Editing a nanobody against a Bacillaceae DUF3895 domain-containing protein

The target, a DUF3895 domain-containing protein from Bacillaceae, or possibly one domain of it: MGQISFEDLFAEQAKEKRESTPTPLYKEILALIESEISSALEICECLIESGQVSNERYSSNKPKAYPKICSLLDEMVQQGNVIFIADKNKKDRIYRLNKK

The starting binder, a nanobody of 123 residues: QVQLQESGGGLVQAGGSLRLTCALSERRLIRLVLGWFRQPPGKEREFVASLSGYSGRTHYTDSVKGRFTISRDNAENTLYLQMNSLKTEDTAVYYCAAVRIFKYRGYNDFEYWGQGTQVTVSS

This is the structural model for those sequences.
């Protein structure tokens, strides 16, 4: 039966964090897409250069922020704002603005 | 492949002003770091100023701080260098340059270059 558990509190906080994405990051990614920047890697590098995401990287020099940026882009695809085009060489996901 | 073309150079008296213009083929300046370099007579090409197309962050060499201003117009795909309080030592061929942000690591990393425009400052 239901009791307020520790896991329930974490799930509610995680849910609020997910649903509360008024982030400058989300809007900046959309603005970059609107400016016809289609490469998720290039989007990452712009955000690193501006200081909006960490310049932390894997040994391959790929930004550690890349999975998060792709997740946000895929969220925009699901919302109908963005279209996924390809995963270029399986190393760089390509998107464009969904123009109705 | 980014093509760049400078204009606005010429002869000016010391203390005068000039505005250099650089037209770029790349419509998305937001993805570039843009720069101005100059080559004084008999000297190596040297950095003058840079501007990130995305963040708008600027950098200037010490000798031009407070006198020169780098700027851009995204709608016109144009980079500018406003040069005020010109000195005879500012005499040089001025070059605009660009590099993709993800390749930029410093002044030696600029990839695309214009042909240059002559600026001559007379005393």
């Amino acid at each position: 039966m239901g009791q307020i558990s520790f896991e329930d509190l974490f799930a509610e906080q995680a849910k609020e964090k997910r649903e509360s994405t008024p982030t400058p990051l989300y809007k900046e990614i959309l603005a970059l897409i609107e400016s016809e920047i289609s490469s998720a890697l290039e989007i990452c590098e712009c955000l690193i250069e501006s200081g909006q995401v960490s310049n932390e990287r894997y040994s391959s020099n790929k930004p550690k922020a890349y999975p998060k940026i792709c997740s946000l882009l895929d969220e925009m695809v699901q919302q109908g704002n963005v279209i996924f085009i390809a995963d270029k060489n399986k190393k760089d996901r390509i998107y464009r603005l969904n123009k109705k | 492949q980014v093509q760049l073309q400078e204009s606005g150079g010429g002869l000016v008296q010391a203390g005068g002003s000039l505005r250099l213009t650089c037209a770029l083929s790349e419509r998305r300046l937001i993805r570039l770091v843009l720069g101005w370099f100059r080559q004084p007579p008999g000297k190596e090409r040297e950095f003058v100023a840079s501007l990130s197309g995305y963040s708008g962050r600027t950098h200037y060499t010490d000798s031009v701080k407070g006198r020169f201003t780098i700027s851009r117009d995204n709608a016109e795909n144009t980079l500018y260098l406003q040069m005020n309080s010109l000195k005879t030592e500012d005499t040089a061929v001025y070059y605009c340059a660009a590099v993709r942000i993800f390749k930029y690591r410093g002044y030696n990393d600029f990839e695309y270059w214009g042909q240059g425009t002559q600026v001559t400052v007379s005393s």

The site was mostly helical and strongly acidic, with target E28, E36, E42, E45 and E49 interspersed among the nonpolar L32, I37, C46 and L47. The binder's CDR1 loop lay around target E36 and I37, CDR2 around E49 and S50, and CDR3 along the helix from E42 to E49.

All structures here were modelled, and all binding effects were computed from them rather than measured. Numbering runs sequentially along each chain, without an antibody scheme. Every edit was to the binder, and each trial began from and was compared with the best design so far.

Trial 1 was R27→N/S55→E. R27 in CDR1 had formed a salt bridge with target E36, while S55 in CDR2 had hydrogen-bonded to target E49 and rested against S50. The predicted verdict was a large loss. The variant could not be placed reliably on the target. Removing a positive charge and adding a bulkier, negative group beside E49 probably suited this acidic surface poorly.

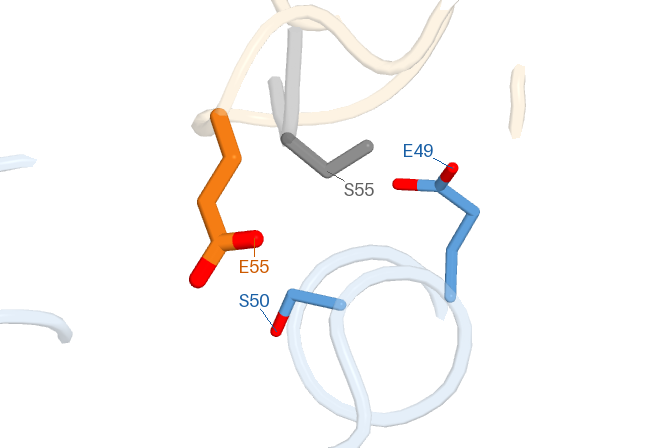
S55→E laid onto the earlier pose, with the old side chain gray, the new one orange, and target E49 and S50 blue. Dashes in these pictures mark polar contacts in a single prediction; the text follows the consensus of the predictions, so the two can differ.

Trial 2 was I101→T, at a CDR3 residue that had leaned on target C46 and E49. I'd call it a loser for predicted binding, and the starting design stood. No dependable pose emerged. Threonine is branched like isoleucine but smaller and polar, so it may have filled this spot less well.

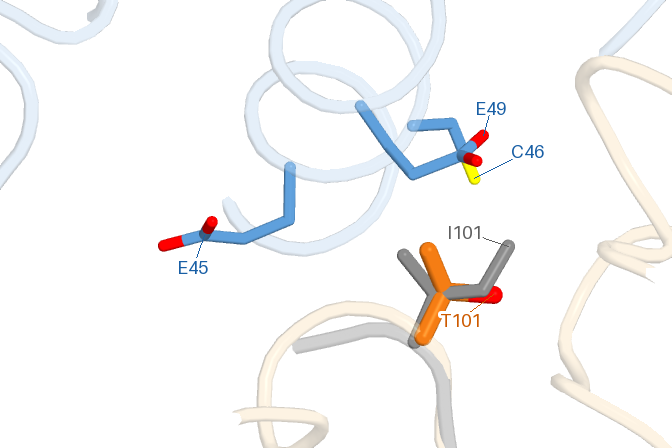
I101→T laid onto the earlier pose, beside target E45, C46 and E49.

Trial 3 was R100→N/F102→L/G106→N, all in CDR3. R100 had formed a salt bridge with target E42, F102 had touched target E45, and G106 had no lasting contact. The prediction was that these edits may render the binder more potent, and all were carried forward. N100 hydrogen-bonded to E42, L102 settled against target L41 and E42, and N106 remained unengaged. Binder I101 gained contact with target E45, while binder I30 lost target S35. Smaller side chains at 100 and 102 may have seated the loop better, though no single edit could be credited.

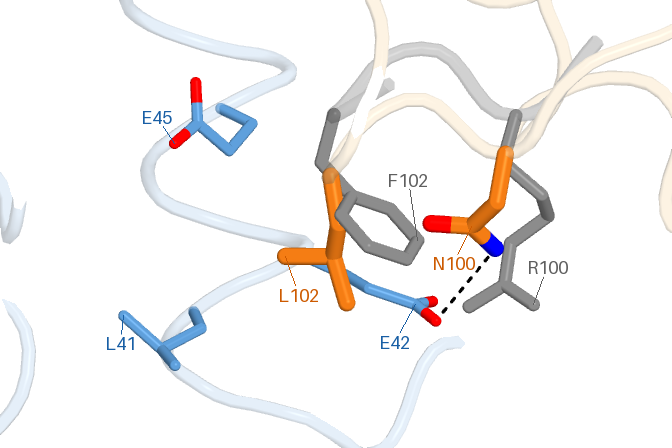
F102→L and R100→N with target L41, E42 and E45.

Trial 4 was S52→H/R57→F in CDR2. Binder S52 had hydrogen-bonded to target E49, and binder R57 had held that same glutamate by a salt bridge and a bond to its backbone. All told, the variant was predicted to bind far more weakly. H52 merely rested against E49, and F57 only grazed it. Binder Y54 also lost its bond to target Q52. The two rings apparently could not replace the polar grip around E49.

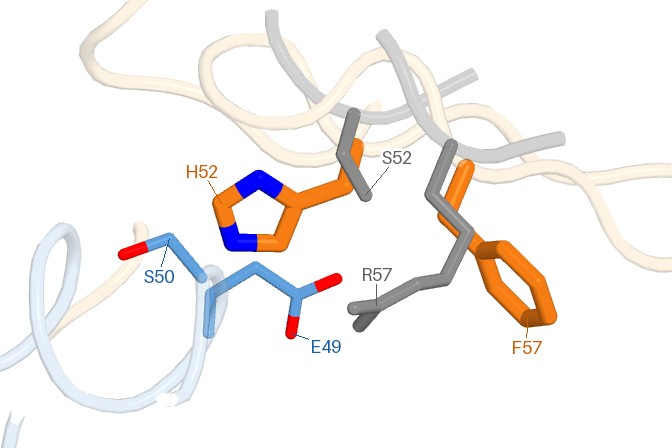
R57→F and S52→H with target E49 and S50.

Trial 5 was Y54→M/S55→R/R105→E. Y54 in CDR2 had hydrogen-bonded to target E28 and Q52 while nestling among L32, C46, L47 and S50. S55 had bonded to target E49, and R105 in CDR3 had paired with target E45 while lying near the like charge of target R57. I noted that the edits greatly weakened predicted affinity. The pose was uncertain. Methionine lacks tyrosine's ring and hydroxyl, a plausible cause, although either charge change could have contributed.

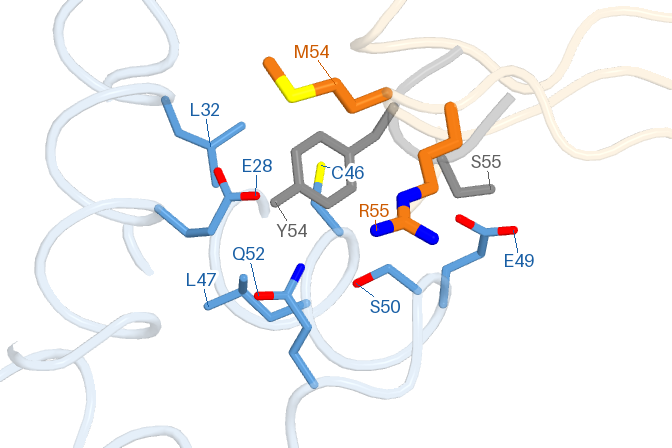
Y54→M and S55→R laid onto the earlier pose, among target residues including E28, L32, E49 and Q52.

Trial 6 was I101→S/R105→S. I101 had by now spanned target E42, E45, C46 and E49, and R105 still had its salt bridge to target E45. The computed verdict was a large loss, with no trustworthy placement. As with threonine, a small polar residue at 101 probably gave up useful packing, and the missing arginine may have added to the cost.

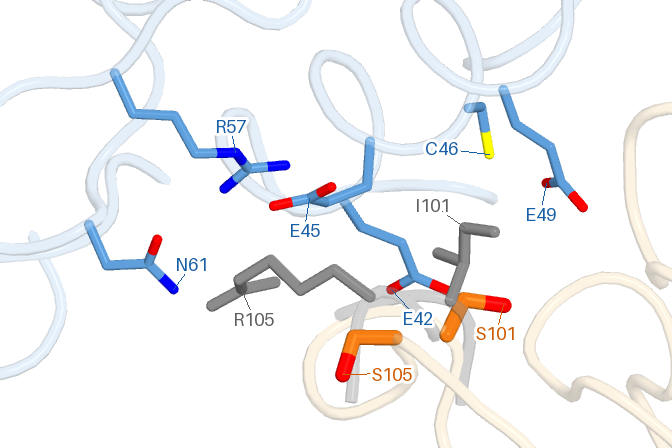
I101→S and R105→S with target E42, E45, C46, E49, R57 and N61.

Trial 7 was I30→L in CDR1, where the isoleucine had been touching only target I37. I'd call this a winner for predicted binding, and it was kept. L30 reached target L32 and S35 as well as I37, although binder R28 lost a hydrogen bond to the backbone of target E36. Leucine is the same size as isoleucine but branches farther from the backbone, so shape was the likely advantage.

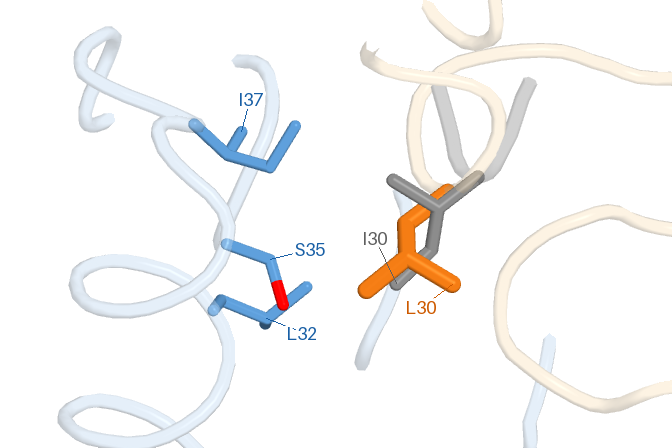
I30→L with target L32, S35 and I37.

Trial 8 was L102→I, at the CDR3 residue lying against target L41 and E42. The modelling suggested that it may leave the binder about equally potent, so leucine stayed. I102 added target E45 to those contacts, but binder L30 lost target L32 and binder I101 lost target E42. These changes may have cancelled out.

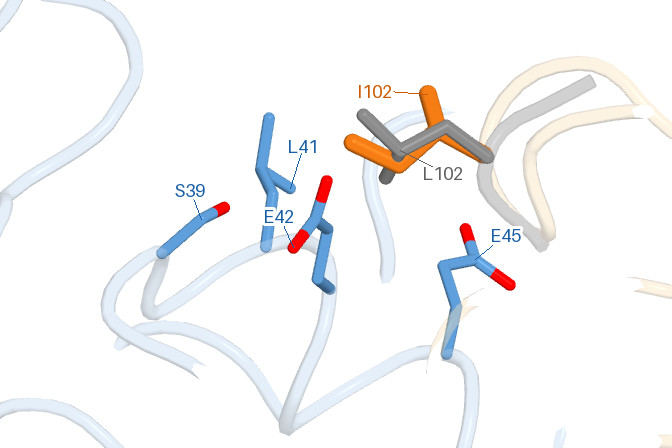
L102→I with target S39, L41, E42 and E45.

Trial 9 was R28→H/R105→Y. R28 in CDR1 had lain along target E36 and I37, and R105 had sat near target R57. All told, this variant was expected to bind much more weakly. The binder shifted, H28 touched only E36, Y105 found no steady partner, and binder I101 lost target E42. Any relief from separating the positive charges seemed outweighed, perhaps by losing arginine's reach at 28.

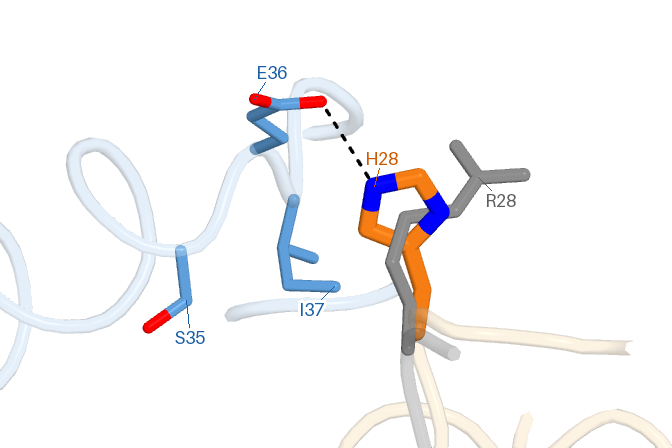
R28→H with target S35, E36 and I37, the old binder laid onto the new pose.

Trial 10 was L32→Y/Y107→P. Neither binder L32 in CDR1 nor Y107 in CDR3 had touched the target consistently. I noted that the pair improved predicted affinity, and both edits joined the best design so far. The new residues made no steady contact either, so the contacts did not explain the gain. An effect on loop shape or stiffness was one possibility.

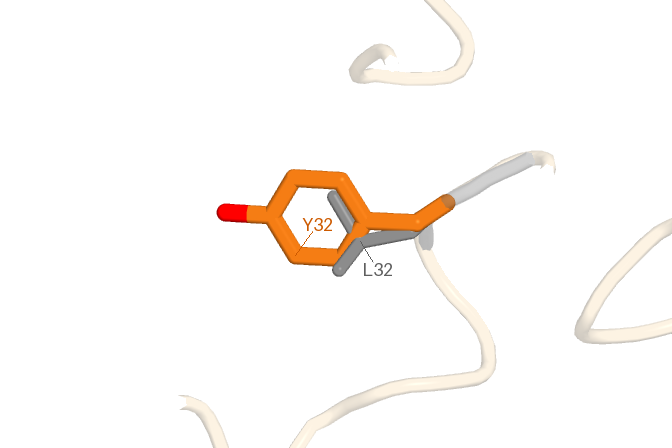
Binder L32→Y, with no target residue close enough to draw.

Trial 11 was K103→R, at a CDR3 position without a regular target partner. The predicted verdict was roughly neutral, and lysine was retained. Arginine found no partner either, and exchanging one positive side chain for another presumably changed little.

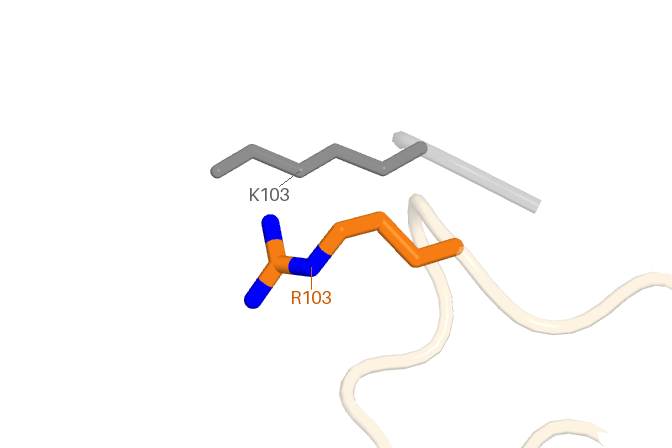
K103→R, with no target residue close enough to draw.

Trial 12 was R28→K/N100→Y. R28 had contacted target E36 and I37, and N100 had hydrogen-bonded to target E42. I'd call the pair a heavy loser for modelled binding. K28 gained a salt bridge to E36 but left I37, while Y100 both bonded to and pressed against E42. The binder moved, however, costing its R27 the bridge to target E36 and its L30 the contacts with target L32 and S35. Attractive local contacts seemed to have come at the expense of CDR1's overall fit.

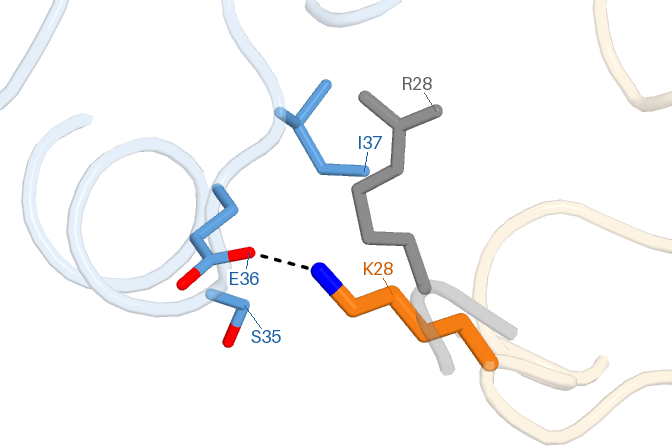
R28→K with target S35, E36 and I37.

Trial 13 was Y54→R/R105→N. Y54 had linked target E28 and Q52 while covering the patch around C46 and L47, and R105 had only neighboured target R57. By prediction, these edits may render the binder far less potent. No reliable arrangement was found. Even on an acidic target, a flexible charged side chain was probably a poor substitute for a ring on that nonpolar patch.

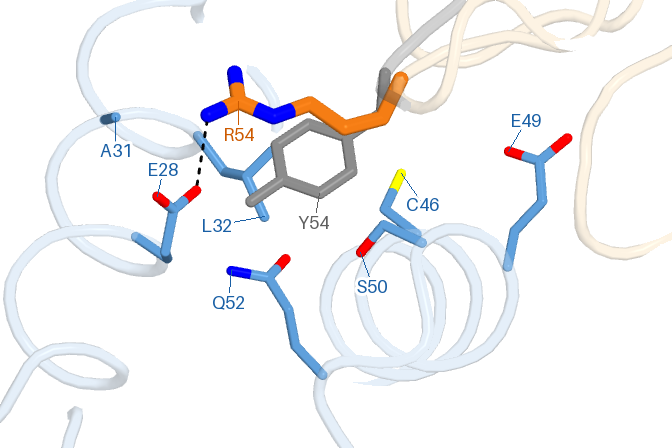
Y54→R among target residues including E28, L32, C46 and Q52.

Trial 14 was L30→I/S55→N. L30 had covered target L32, S35 and I37, and S55 had engaged target E49 and S50. All told, the variant bound far more weakly in the calculations, and its position was unresolved. It undid the favourable edit of trial 7, and asparagine may also have been too large for the serine's place.

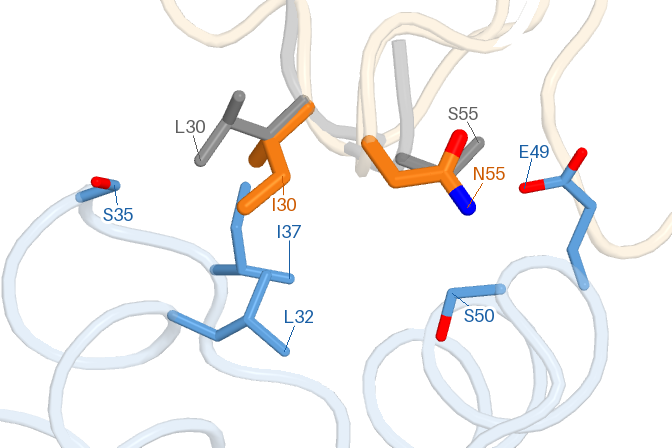
L30→I and S55→N laid onto the earlier pose, with target L32, S35, I37, E49 and S50.

Trial 15 was R28→F/L30→I. R28 had rested on target E36 and I37, next to L30 on target L32, S35 and I37. I noted a sharp weakening of predicted affinity. F28 only brushed S35, and I30 reached just I37. Binder R31 gained a bond to the backbone of target E36, while binder I101 lost target E42. Thinner CDR1 packing was the likely problem.

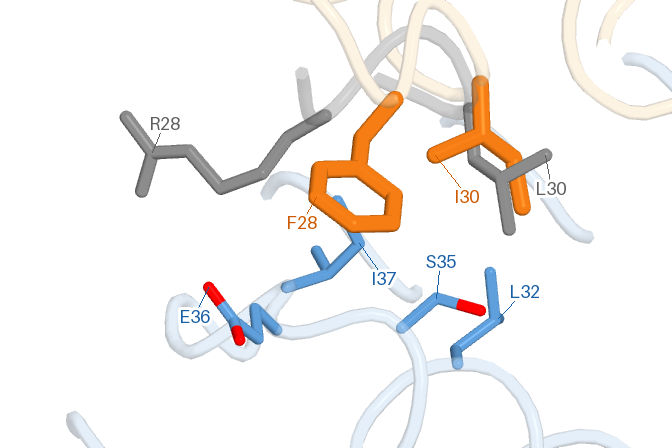
L30→I and R28→F with target L32, S35, E36 and I37.

Trial 16 was I101→W, at the residue seated among target E42, E45, C46 and E49. The computed verdict was a large loss. The variant had no well-defined pose, and tryptophan was probably too bulky. Together with the threonine and serine trials, this suggested that the position needed both nonpolar character and moderate size.

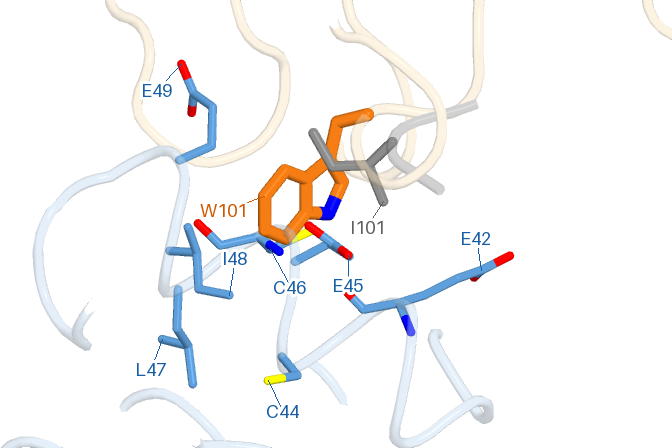
I101→W laid onto the earlier pose, by target residues including E42, E45, C46 and E49.

Trial 17 was S52→G/Y54→Q. Binder S52 had bonded to target E49, and Y54 had joined its bonds to target E28 and Q52 with broad packing. I'd call this a loser for predicted binding by a wide margin. New contacts could not be read with confidence. Glycine has no hydroxyl and glutamine no ring, so two CDR2 attachments probably suffered together.

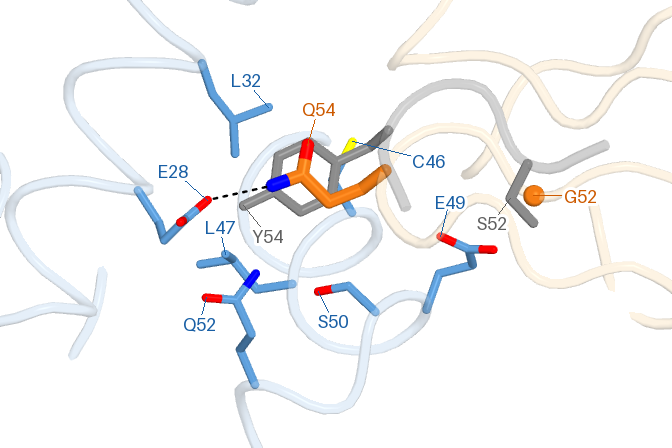
Y54→Q and S52→G among target residues including E28, C46, E49 and Q52.

Trial 18 was R31→W/R57→H/L102→Y. R31 in CDR1 had touched target I37 and formed a salt bridge with E42, binder R57 had gripped target E49, and L102 had met target L41 and E42. The calculation indicated that the edits may render the binder much less potent. No convincing pose resulted. Replacing both salt-bridging arginines was a likely cause, though crowding by the new rings could not be excluded.

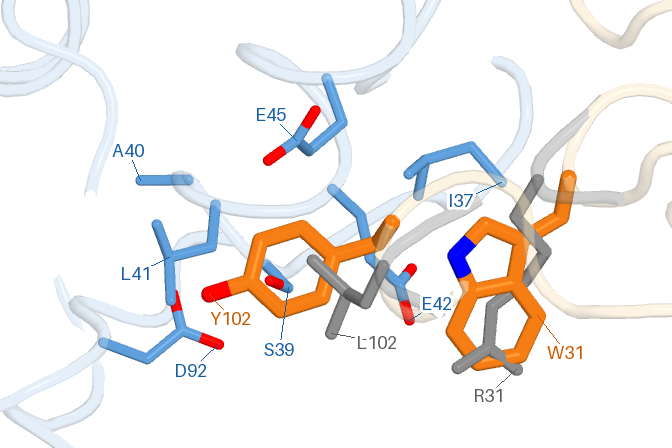
L102→Y and R31→W laid onto the earlier pose, near target residues including I37, L41, E42 and E45.

Trial 19 was S52→R/Y54→L/L102→Y. Binder S52 had bonded to target E49, Y54 had covered the nonpolar patch and bonded to target E28 and Q52, and L102 had lain on target L41 and E42. All told, the variant was predicted to bind far more weakly, and its placement was doubtful. Leucine could not supply tyrosine's hydrogen bonds, and the larger residues at 52 and 102 may not have fitted.

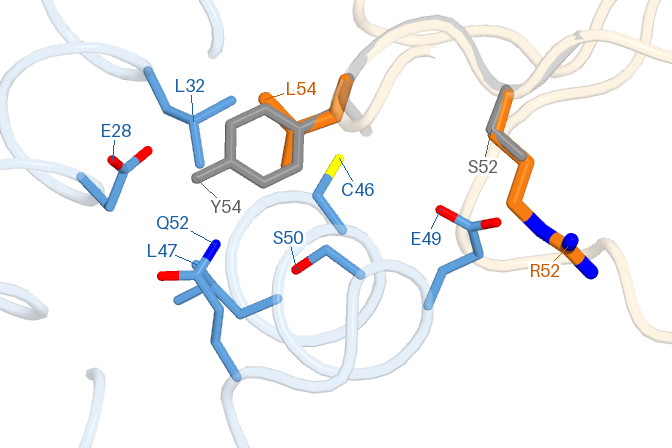
Y54→L and S52→R laid onto the earlier pose, among target residues including E28, L32, E49 and Q52.

The best design overall came from trial 10 and carried I30→L/L32→Y/R100→N/F102→L/G106→N/Y107→P. It was predicted to bind far better than the start, with a confidently modelled interface.

Its sequence: QVQLQESGGGLVQAGGSLRLTCALSERRLLRYVLGWFRQPPGKEREFVASLSGYSGRTHYTDSVKGRFTISRDNAENTLYLQMNSLKTEDTAVYYCAAVNILKYRNPNDFEYWGQGTQVTVSS

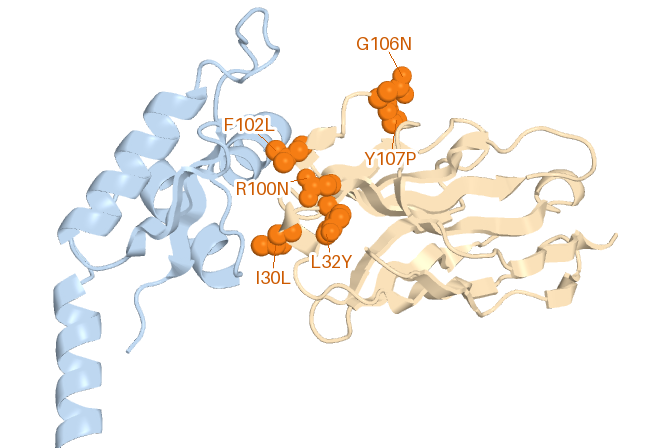
The whole final complex, with the target pale blue, the binder pale orange, and side chains that differ from the start as orange spheres.

The predictions favored a binder that answered the target's glutamates with positive charges and hydrogen-bond donors while fitting closely over the nonpolar patches between them. In CDR2, that meant tyrosine at 54, offering a ring for packing and a hydroxyl for bonding, with small serines at 52 and 55 and arginine at 57 gathered around target E49. In CDR1, it meant arginines at 27, 28 and 31 facing target E36, I37 and E42, and leucine at 30. In CDR3, it meant asparagine at 100 for target E42, isoleucine at 101, and leucine or isoleucine at 102.

Among these positions, only 30, 101 and 102 were tested alone, so the other preferences were inferred from combined edits. Binder Y32 and P107 were favored as a pair despite having no steady target contact. The changes to avoid, by these predictions, were replacing Y54, enlarging the CDR2 serines, trading interface arginines for rings, placing an acid beside target E49, and making position 101 either small and polar or very bulky.